Scientist: The surface this binder covers, on a nucleotide-binding UspA-family universal stress protein from Rhodobacterales, is a helix with its neighbouring loops and strand.

The target is: MTGKIIVATDGSATGNRAVDFAAALSEKFGKDLCVVHVLMYGRPSKEVAKMAESEGIVLPVAPDDATRQSAFSMRFPSAADEVSMAKAISALGDRIAEHAKQRAQDAGARNVTIQMCAGDIADEILDVAEAEKADVLVLGRRGLGRVREVLLGSVSQKVLHNADCTVVIVP

The starting minibinder is: MSERRERAIERFREFAKKFREKKMTSSDYKEALKYLSNPEDFELFRDVFGDPDDFFAFLLRVLQVVRREERQ

Modelled complex:
């Protein structure tokens, strides 16, 4: 094992469990850990919503329409509104990544670094794993989905099918 | 004014193409930021870019590059 350990997190409870597992691997194998966070602009998890609230970060909530895509397709009324939203998402992402880094360090992880990404979640995670020459890529099985028939989230499935390294799925 | 707009539009198309091909450099993002700081150029850039989700991801990348350099 000559490369790094990569963990991808969205700041959710499942993401935090993935970070804990990756930190244990980092500590036990003496390998550097890279925390990857892909900036998200949709409905936040309970943990991320609490973090945003405690940090005073105001995020617009996407419409809770069952047929609505999670993509941010609506045009903003002004350039200032769009920039303000981008800054809020970036600031929240910084907090998510920093919290995950601190969590990993407290668990004994070695030389923890952060990679913040934007774009397609699975593609960005795979790109980091390739660039960092990852030996192991750790990610959560799925967010807080309530459909018991789906064992893996779409991001986890795409990463598992396309990764060239060992992938660990943490429930 | 018309010539400046035409040059800006061509440059914005170039940025959009490079972004989608994952060929944007730090220098490219810093140049893009200068245009995005001007409201008129911002609107042109957004219109030329097309897909609102792609433009928003691009904007996020611009901000990330700036933040990374400020930490150096």
């Amino acid at each position: 094992m000559t490369g790094k350990i990569i963990v991808a997190t969205d700041g959710s409870a499942t993401g935090n469990r993935a970070v804990d597992f990756a930190a244990a691997l980092s500590e036990k194998f003496g390998k550097d850990l890279c925390v990857v966070h892909v900036l998200m602009y949709g409905r936040p998890s309970k943990e991320v919503a609490k973090m945003a609230e405690s940090e005073g970060i105001v995020l617009p909530v996407a419409p809770d329409d069952a047929t609505r895509q999670s993509a941010f397709s609506m045009r903003f009324p002004s350039a200032a509104d769009e920039v303000s939203m981008a800054k809020a998402i970036s600031a929240l992402g910084d907090r998510i990544a920093e919290h995950a880094k601190q969590r990993a360090q407290d668990a004994g992880a070695r030389n923890v670094t952060i990679q913040m990404c934007a774009g397609d979640i699975a593609d960005e995670i795979l790109d980091v794993a390739e660039a960092e020459k990852a030996d192991v890529l750790v990610l959560g099985r799925r967010g807080l989905g309530r459909v018991r028939e789906v064992l893996l989230g779409s991001v986890s499935q795409k990463v598992l099918h396309n990764a060239d390294c060992t992938v660990v799925i943490v429930p | 004014m018309s010539e400046r707009r035409e040059r800006a539009i061509e440059r914005f198309r170039e940025f959009a193409k490079k972004f989608r091909e994952k060929k944007m450099t730090s220098s490219d993002y810093k140049e893009a930021l200068k245009y995005l700081s001007n409201p008129e150029d911002f609107e042109l850039f957004r219109d030329v870019f097309g897909d609102p989700d792609d433009f928003f991801a691009f904007l996020l990348r611009v901000l990330q590059v700036v933040r990374r350099e400020e930490r150096q």

How do they meet?

Colleague: The binder's fourth helix lies across hydrophobic target residues, including L39, A86 and I89, with salt bridges to E82, D94, E124 and D127 around them. All structures and binding effects here are computed, not measured. Substitutions are always in the binder, and each variant is compared with the template, the best design so far.

Scientist: What does L60K do?

Colleague: It is expected to hurt. Leucine in helix 4 rests against target L39, Y41, A86, I89 and A118, while lysine yields no reliable pose. Burying a charge there is probably costly.

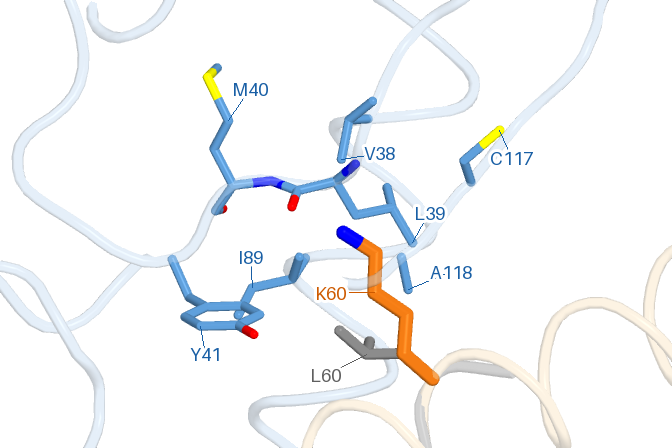
L60K laid onto the earlier pose near target L39, Y41 and I89, with the old side chain gray, the new orange and target residues blue. These views use one predicted model apiece and draw its polar contacts as dashes; only those that persist from model to model count as bonds in the text.

Scientist: And F42H, D53R, F55H and L63I together?

Colleague: This variant is expected to be a stronger binder and becomes the template. Both histidines hydrogen-bond to target E82, plausibly suiting an acid better than the phenylalanines that leaned on it. R53 grazes target Y41 where aspartate met A71, and I63 keeps leucine's contacts with A86 and K87. No substitution can be credited alone.

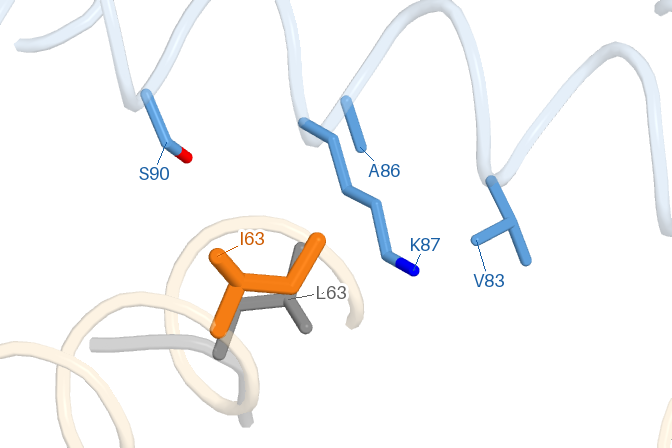
L63I beside target V83, A86, K87 and S90.

Scientist: What about H42F with R67E?

Colleague: The pair is predicted to be neutral, so the template stays. In helix 3, F42 trades the hydrogen bond to target E82 for broader packing. E67 hydrogen-bonds to target S90, but faces D94 with a like charge instead of a salt bridge. Gains and losses may cancel.

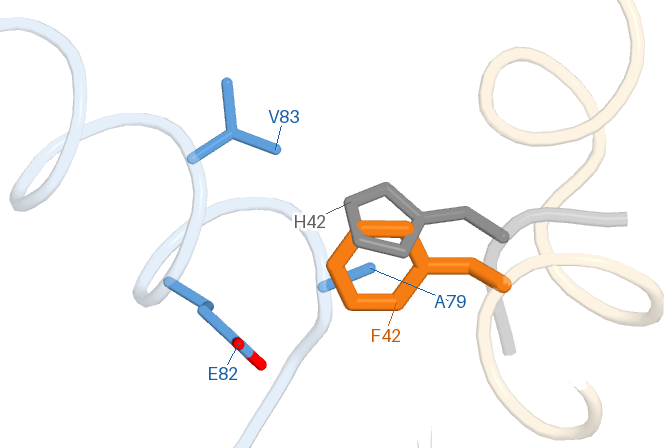
H42F beside target A79, E82 and V83.

Scientist: How about R61F and Q64Y?

Colleague: They are expected to help, and both carry forward. F61 gives up arginine's bonds to target E124 and the A118 backbone to lie against M116, C117 and A118. Y64 keeps glutamine's contacts with L39 and M116 and adds D94. Aromatic rings seem to suit this largely nonpolar patch.

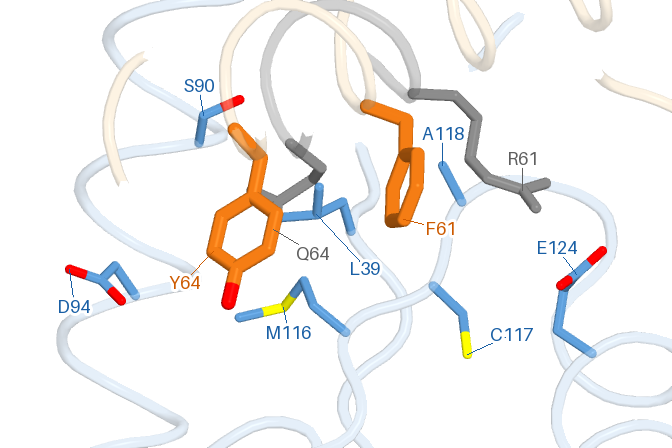
R61F and Q64Y near target L39, D94, M116, C117 and A118.

Scientist: Suppose we combine R46F, P52Y, H55K and I63Q?

Colleague: That is predicted to be strongly deleterious, with no dependable pose. It removes R46 and H55, which bond to target E82, and makes position 63 polar against A86. It also enlarges P52, which brushes target F72 and R75. The blame cannot be apportioned.

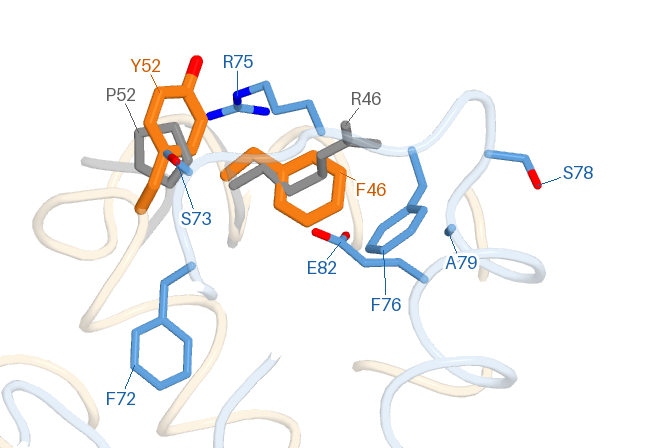
R46F and P52Y laid onto the earlier pose near target F72, R75 and E82.

Scientist: And R46N alone?

Colleague: Here we expect a weaker binder. From helix 3, arginine reaches target E82, R75 and the F76 backbone. Asparagine makes no lasting contact, presumably being too short and uncharged. Binder K22 also loses its salt bridge to target D127.

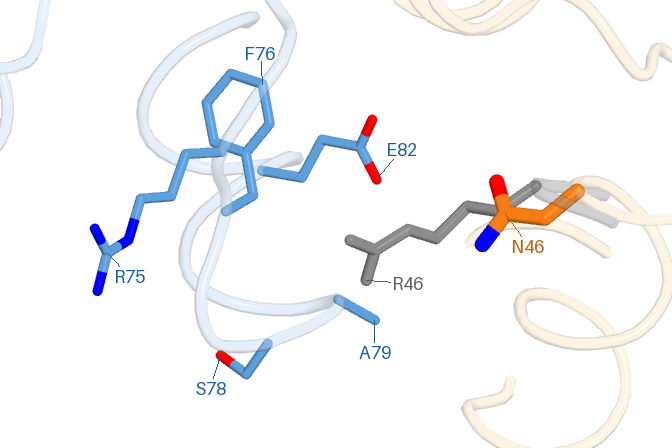
R46N near target R75, F76 and E82.

Scientist: What happens with L60A?

Colleague: It is predicted to be beneficial and joins the template. Alanine touches only target A86, giving up L39 and I89, but binder F61 now reaches L39, and I63 and Y64 reach S90. A smaller side chain may let the helix settle better, although K22's bridge to target D127 is lost.

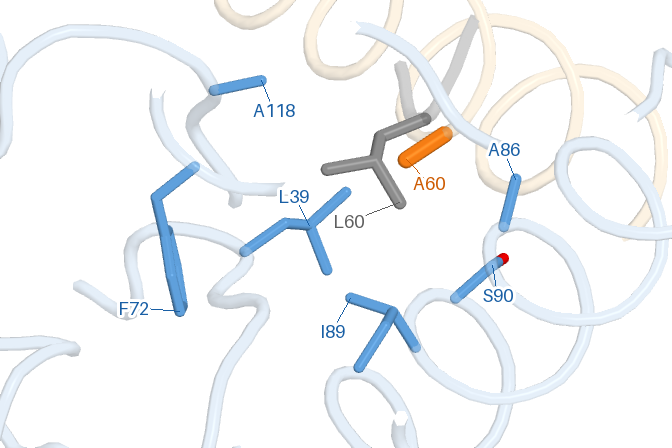
L60A near target L39, A86, I89 and S90.

Scientist: Then A60R?

Colleague: It is expected to hurt badly. Alanine fits against target A86, whereas arginine gives no trustworthy pose. As with lysine, a long, charged side chain seems ill suited to this hydrophobic spot.

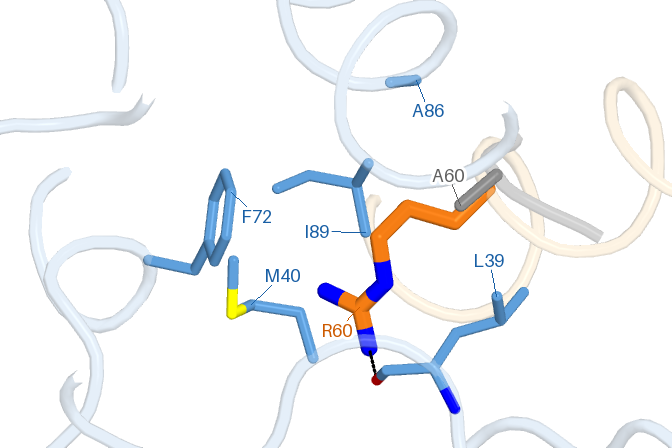
A60R near target L39, A86 and I89.

Scientist: What of D41G with R46K?

Colleague: The variant is expected to be a much weaker binder. K46 keeps the salt bridge to target E82 but loses arginine's contacts with R75 and F76. Binder position 41 has no stable contact either way, though glycine could loosen helix 3. Either substitution might be responsible.

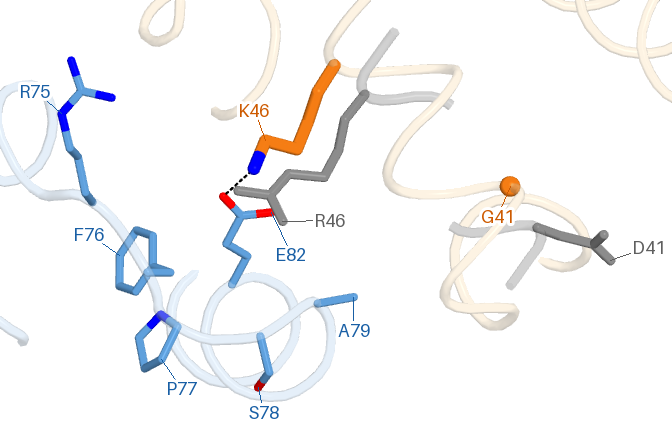
R46K and D41G, with target R75, F76 and E82.

Scientist: And L59E?

Colleague: The prediction is strongly deleterious. Leucine covers target E82, V83 and A86. Glutamate puts a negative charge beside E82, and binder F56 loses contact with A86 and I89. Repulsion probably disturbs the core packing.

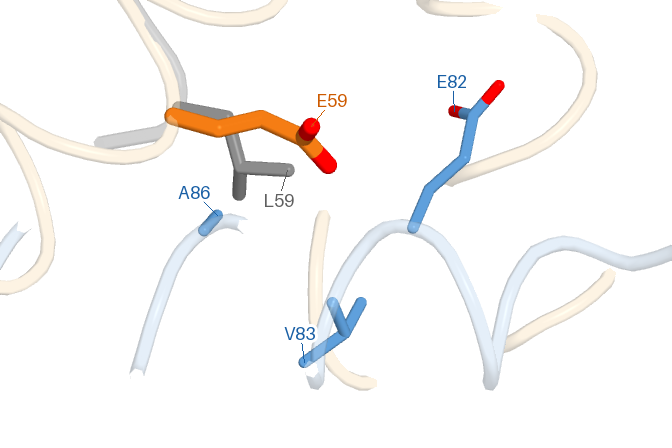
L59E beside target E82, V83 and A86.

Scientist: How does F19W fare?

Colleague: It is expected to help and is kept. In helix 1, phenylalanine only skims target A118, while tryptophan rests against it. The larger ring likely closes a gap.

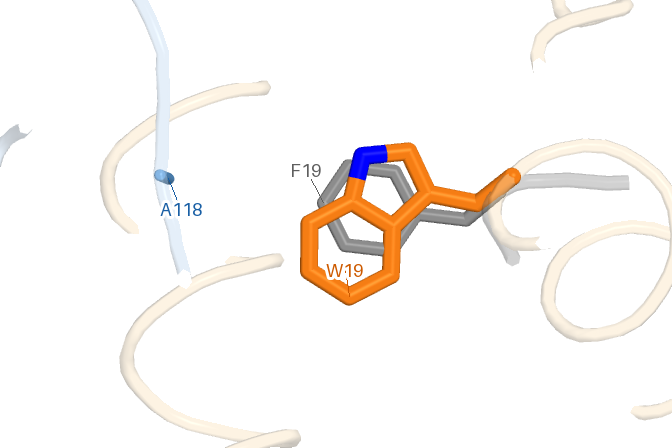
F19W beside target A118.

Scientist: What about F15L with D47E?

Colleague: Together they are predicted to be beneficial, so both enter the template. Neither position, in helices 1 and 3, holds a contact with the target before or after, leaving the gain unexplained.

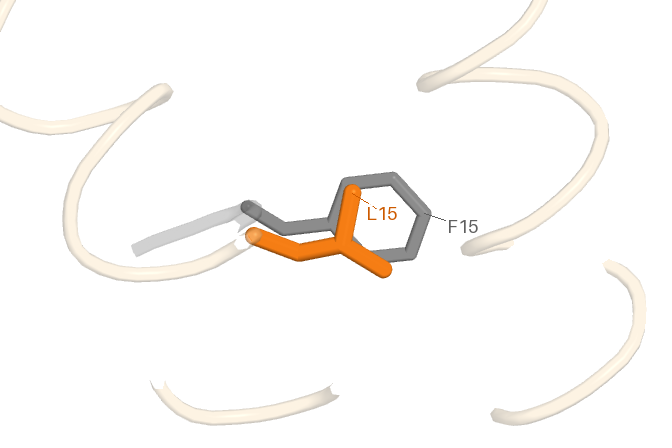
F15L, with no target residue close enough to be drawn.

Scientist: Take F56Y, A57I, Y64V and R71L together.

Colleague: We expect a far weaker binder. Y56 retains target E82, M85 and I89 but loses phenylalanine's contacts with Y41, M74, F76 and A86. I57 meets Y41 and I89 instead of A118, V64 lacks the backbone hydrogen bond to S90, and L71 cannot form arginine's salt bridge with D94. Disrupted core packing is a plausible cause, but it isn't isolated.

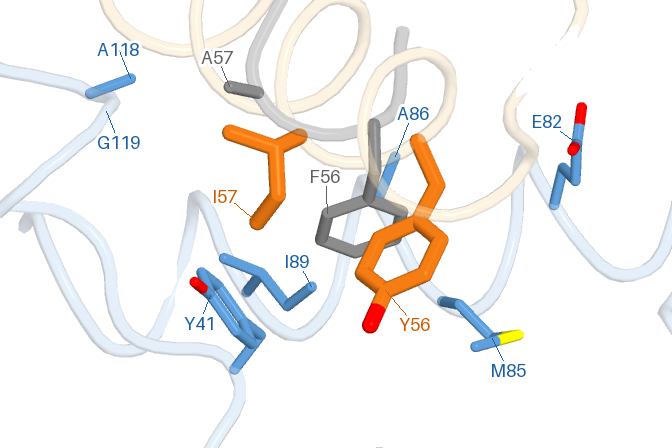
F56Y and A57I near target Y41, M85, I89 and A118.

Scientist: And K34R with R68K?

Colleague: They are predicted to be neutral and aren't kept. Position 34, in helix 2, stays off the target. K68 forms salt bridges to target D94 and E98 that arginine lacked, but these may add little at the interface's edge.

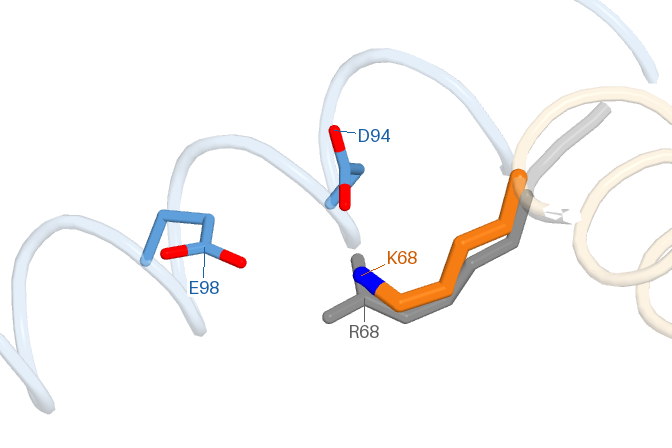
R68K near target D94 and E98.

Scientist: What do L59H and R68N do?

Colleague: They are expected to hurt greatly. H59 keeps leucine's contacts and adds a hydrogen bond to target E82, while N68 just grazes D94. Binder A57 loses target A118. The contacts explain little, though L59E also suggests that position 59 prefers a nonpolar residue.

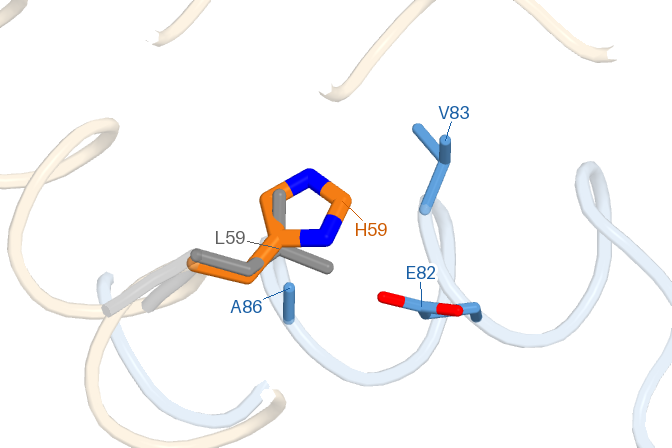
L59H beside target E82, V83 and A86.

Scientist: How about R46K with R53F?

Colleague: This combination is predicted to be neutral, leaving the template unchanged. K46 preserves the salt bridge to target E82, and F53 adds Y41 and G119 to arginine's contact with F72. Lysine can apparently serve here, which casts suspicion on D41G earlier, although the template differs and F53 might be compensating.

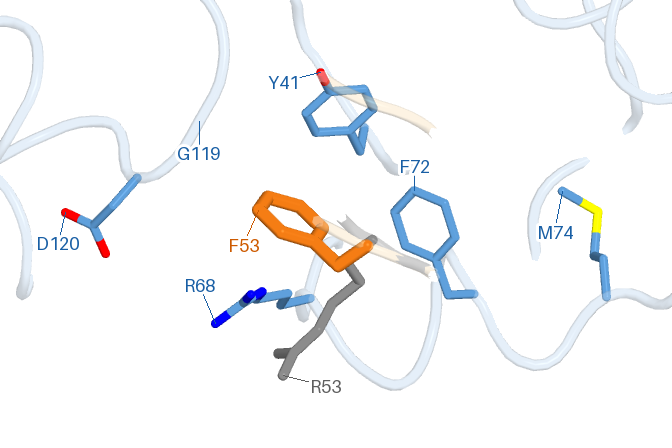
R53F near target Y41, F72 and G119.

Scientist: And H42P with F61G?

Colleague: Those are predicted to be severely deleterious. P42 loses histidine's contacts with target A79 and E82, and G61 all but vacates the patch of L39, M116, C117 and A118. Binder I63 and Y64 also lose target S90. Both new residues tend to destabilize helices, which may add to the damage.

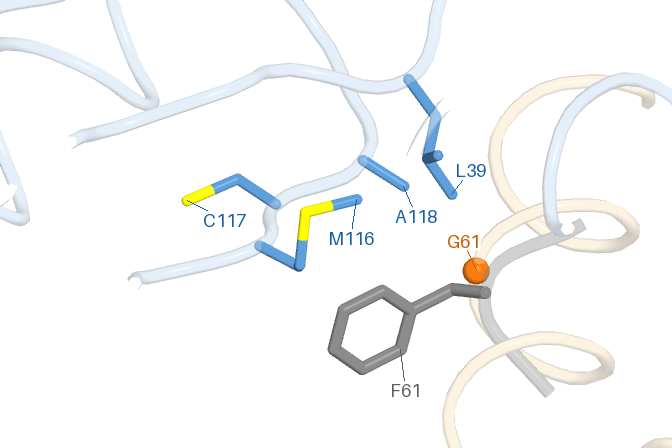
F61G near target L39, M116, C117 and A118.

Scientist: Which design comes out best overall?

Colleague: The one carrying F15L, F19W, F42H, D47E, D53R, F55H, L60A, R61F, L63I and Q64Y. It is expected to be a far stronger binder than the start, and its interface is modelled with confidence.

Its sequence is: MSERRERAIERFRELAKKWREKKMTSSDYKEALKYLSNPEDHELFREVFGDPRDHFAFLAFVIYVVRREERQ

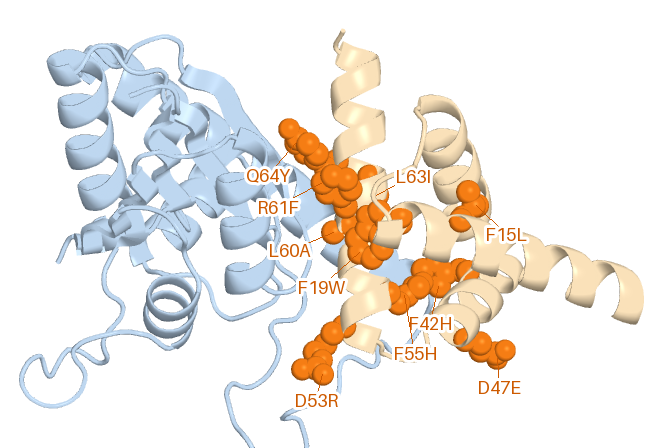
The final complex, with the target pale blue, the binder pale orange and side chains that differ from the start as orange spheres.

Scientist: So what does this target want from a binder?

Colleague: The predictions favor a hydrophobic face on helix 4: F56 among target Y41, F76, M85 and I89, with L59, I63 and a small A60 around A86. They favor aromatic rings at binder 61 and 64 over target M116, and tryptophan at 19, near A118.

Around that core, they favor a long, positive side chain at 46 for target E82, with histidines at 42 and 55 as hydrogen-bond partners, though neither histidine's benefit is isolated. Binder K22 and R71 retain salt bridges to target E124 and D94.

They disfavor a long, positive residue at 60, an acid at 59, asparagine at 46 and, less certainly, glycine or proline within the contacting helices. Extra contacts alone do not ensure better predicted binding.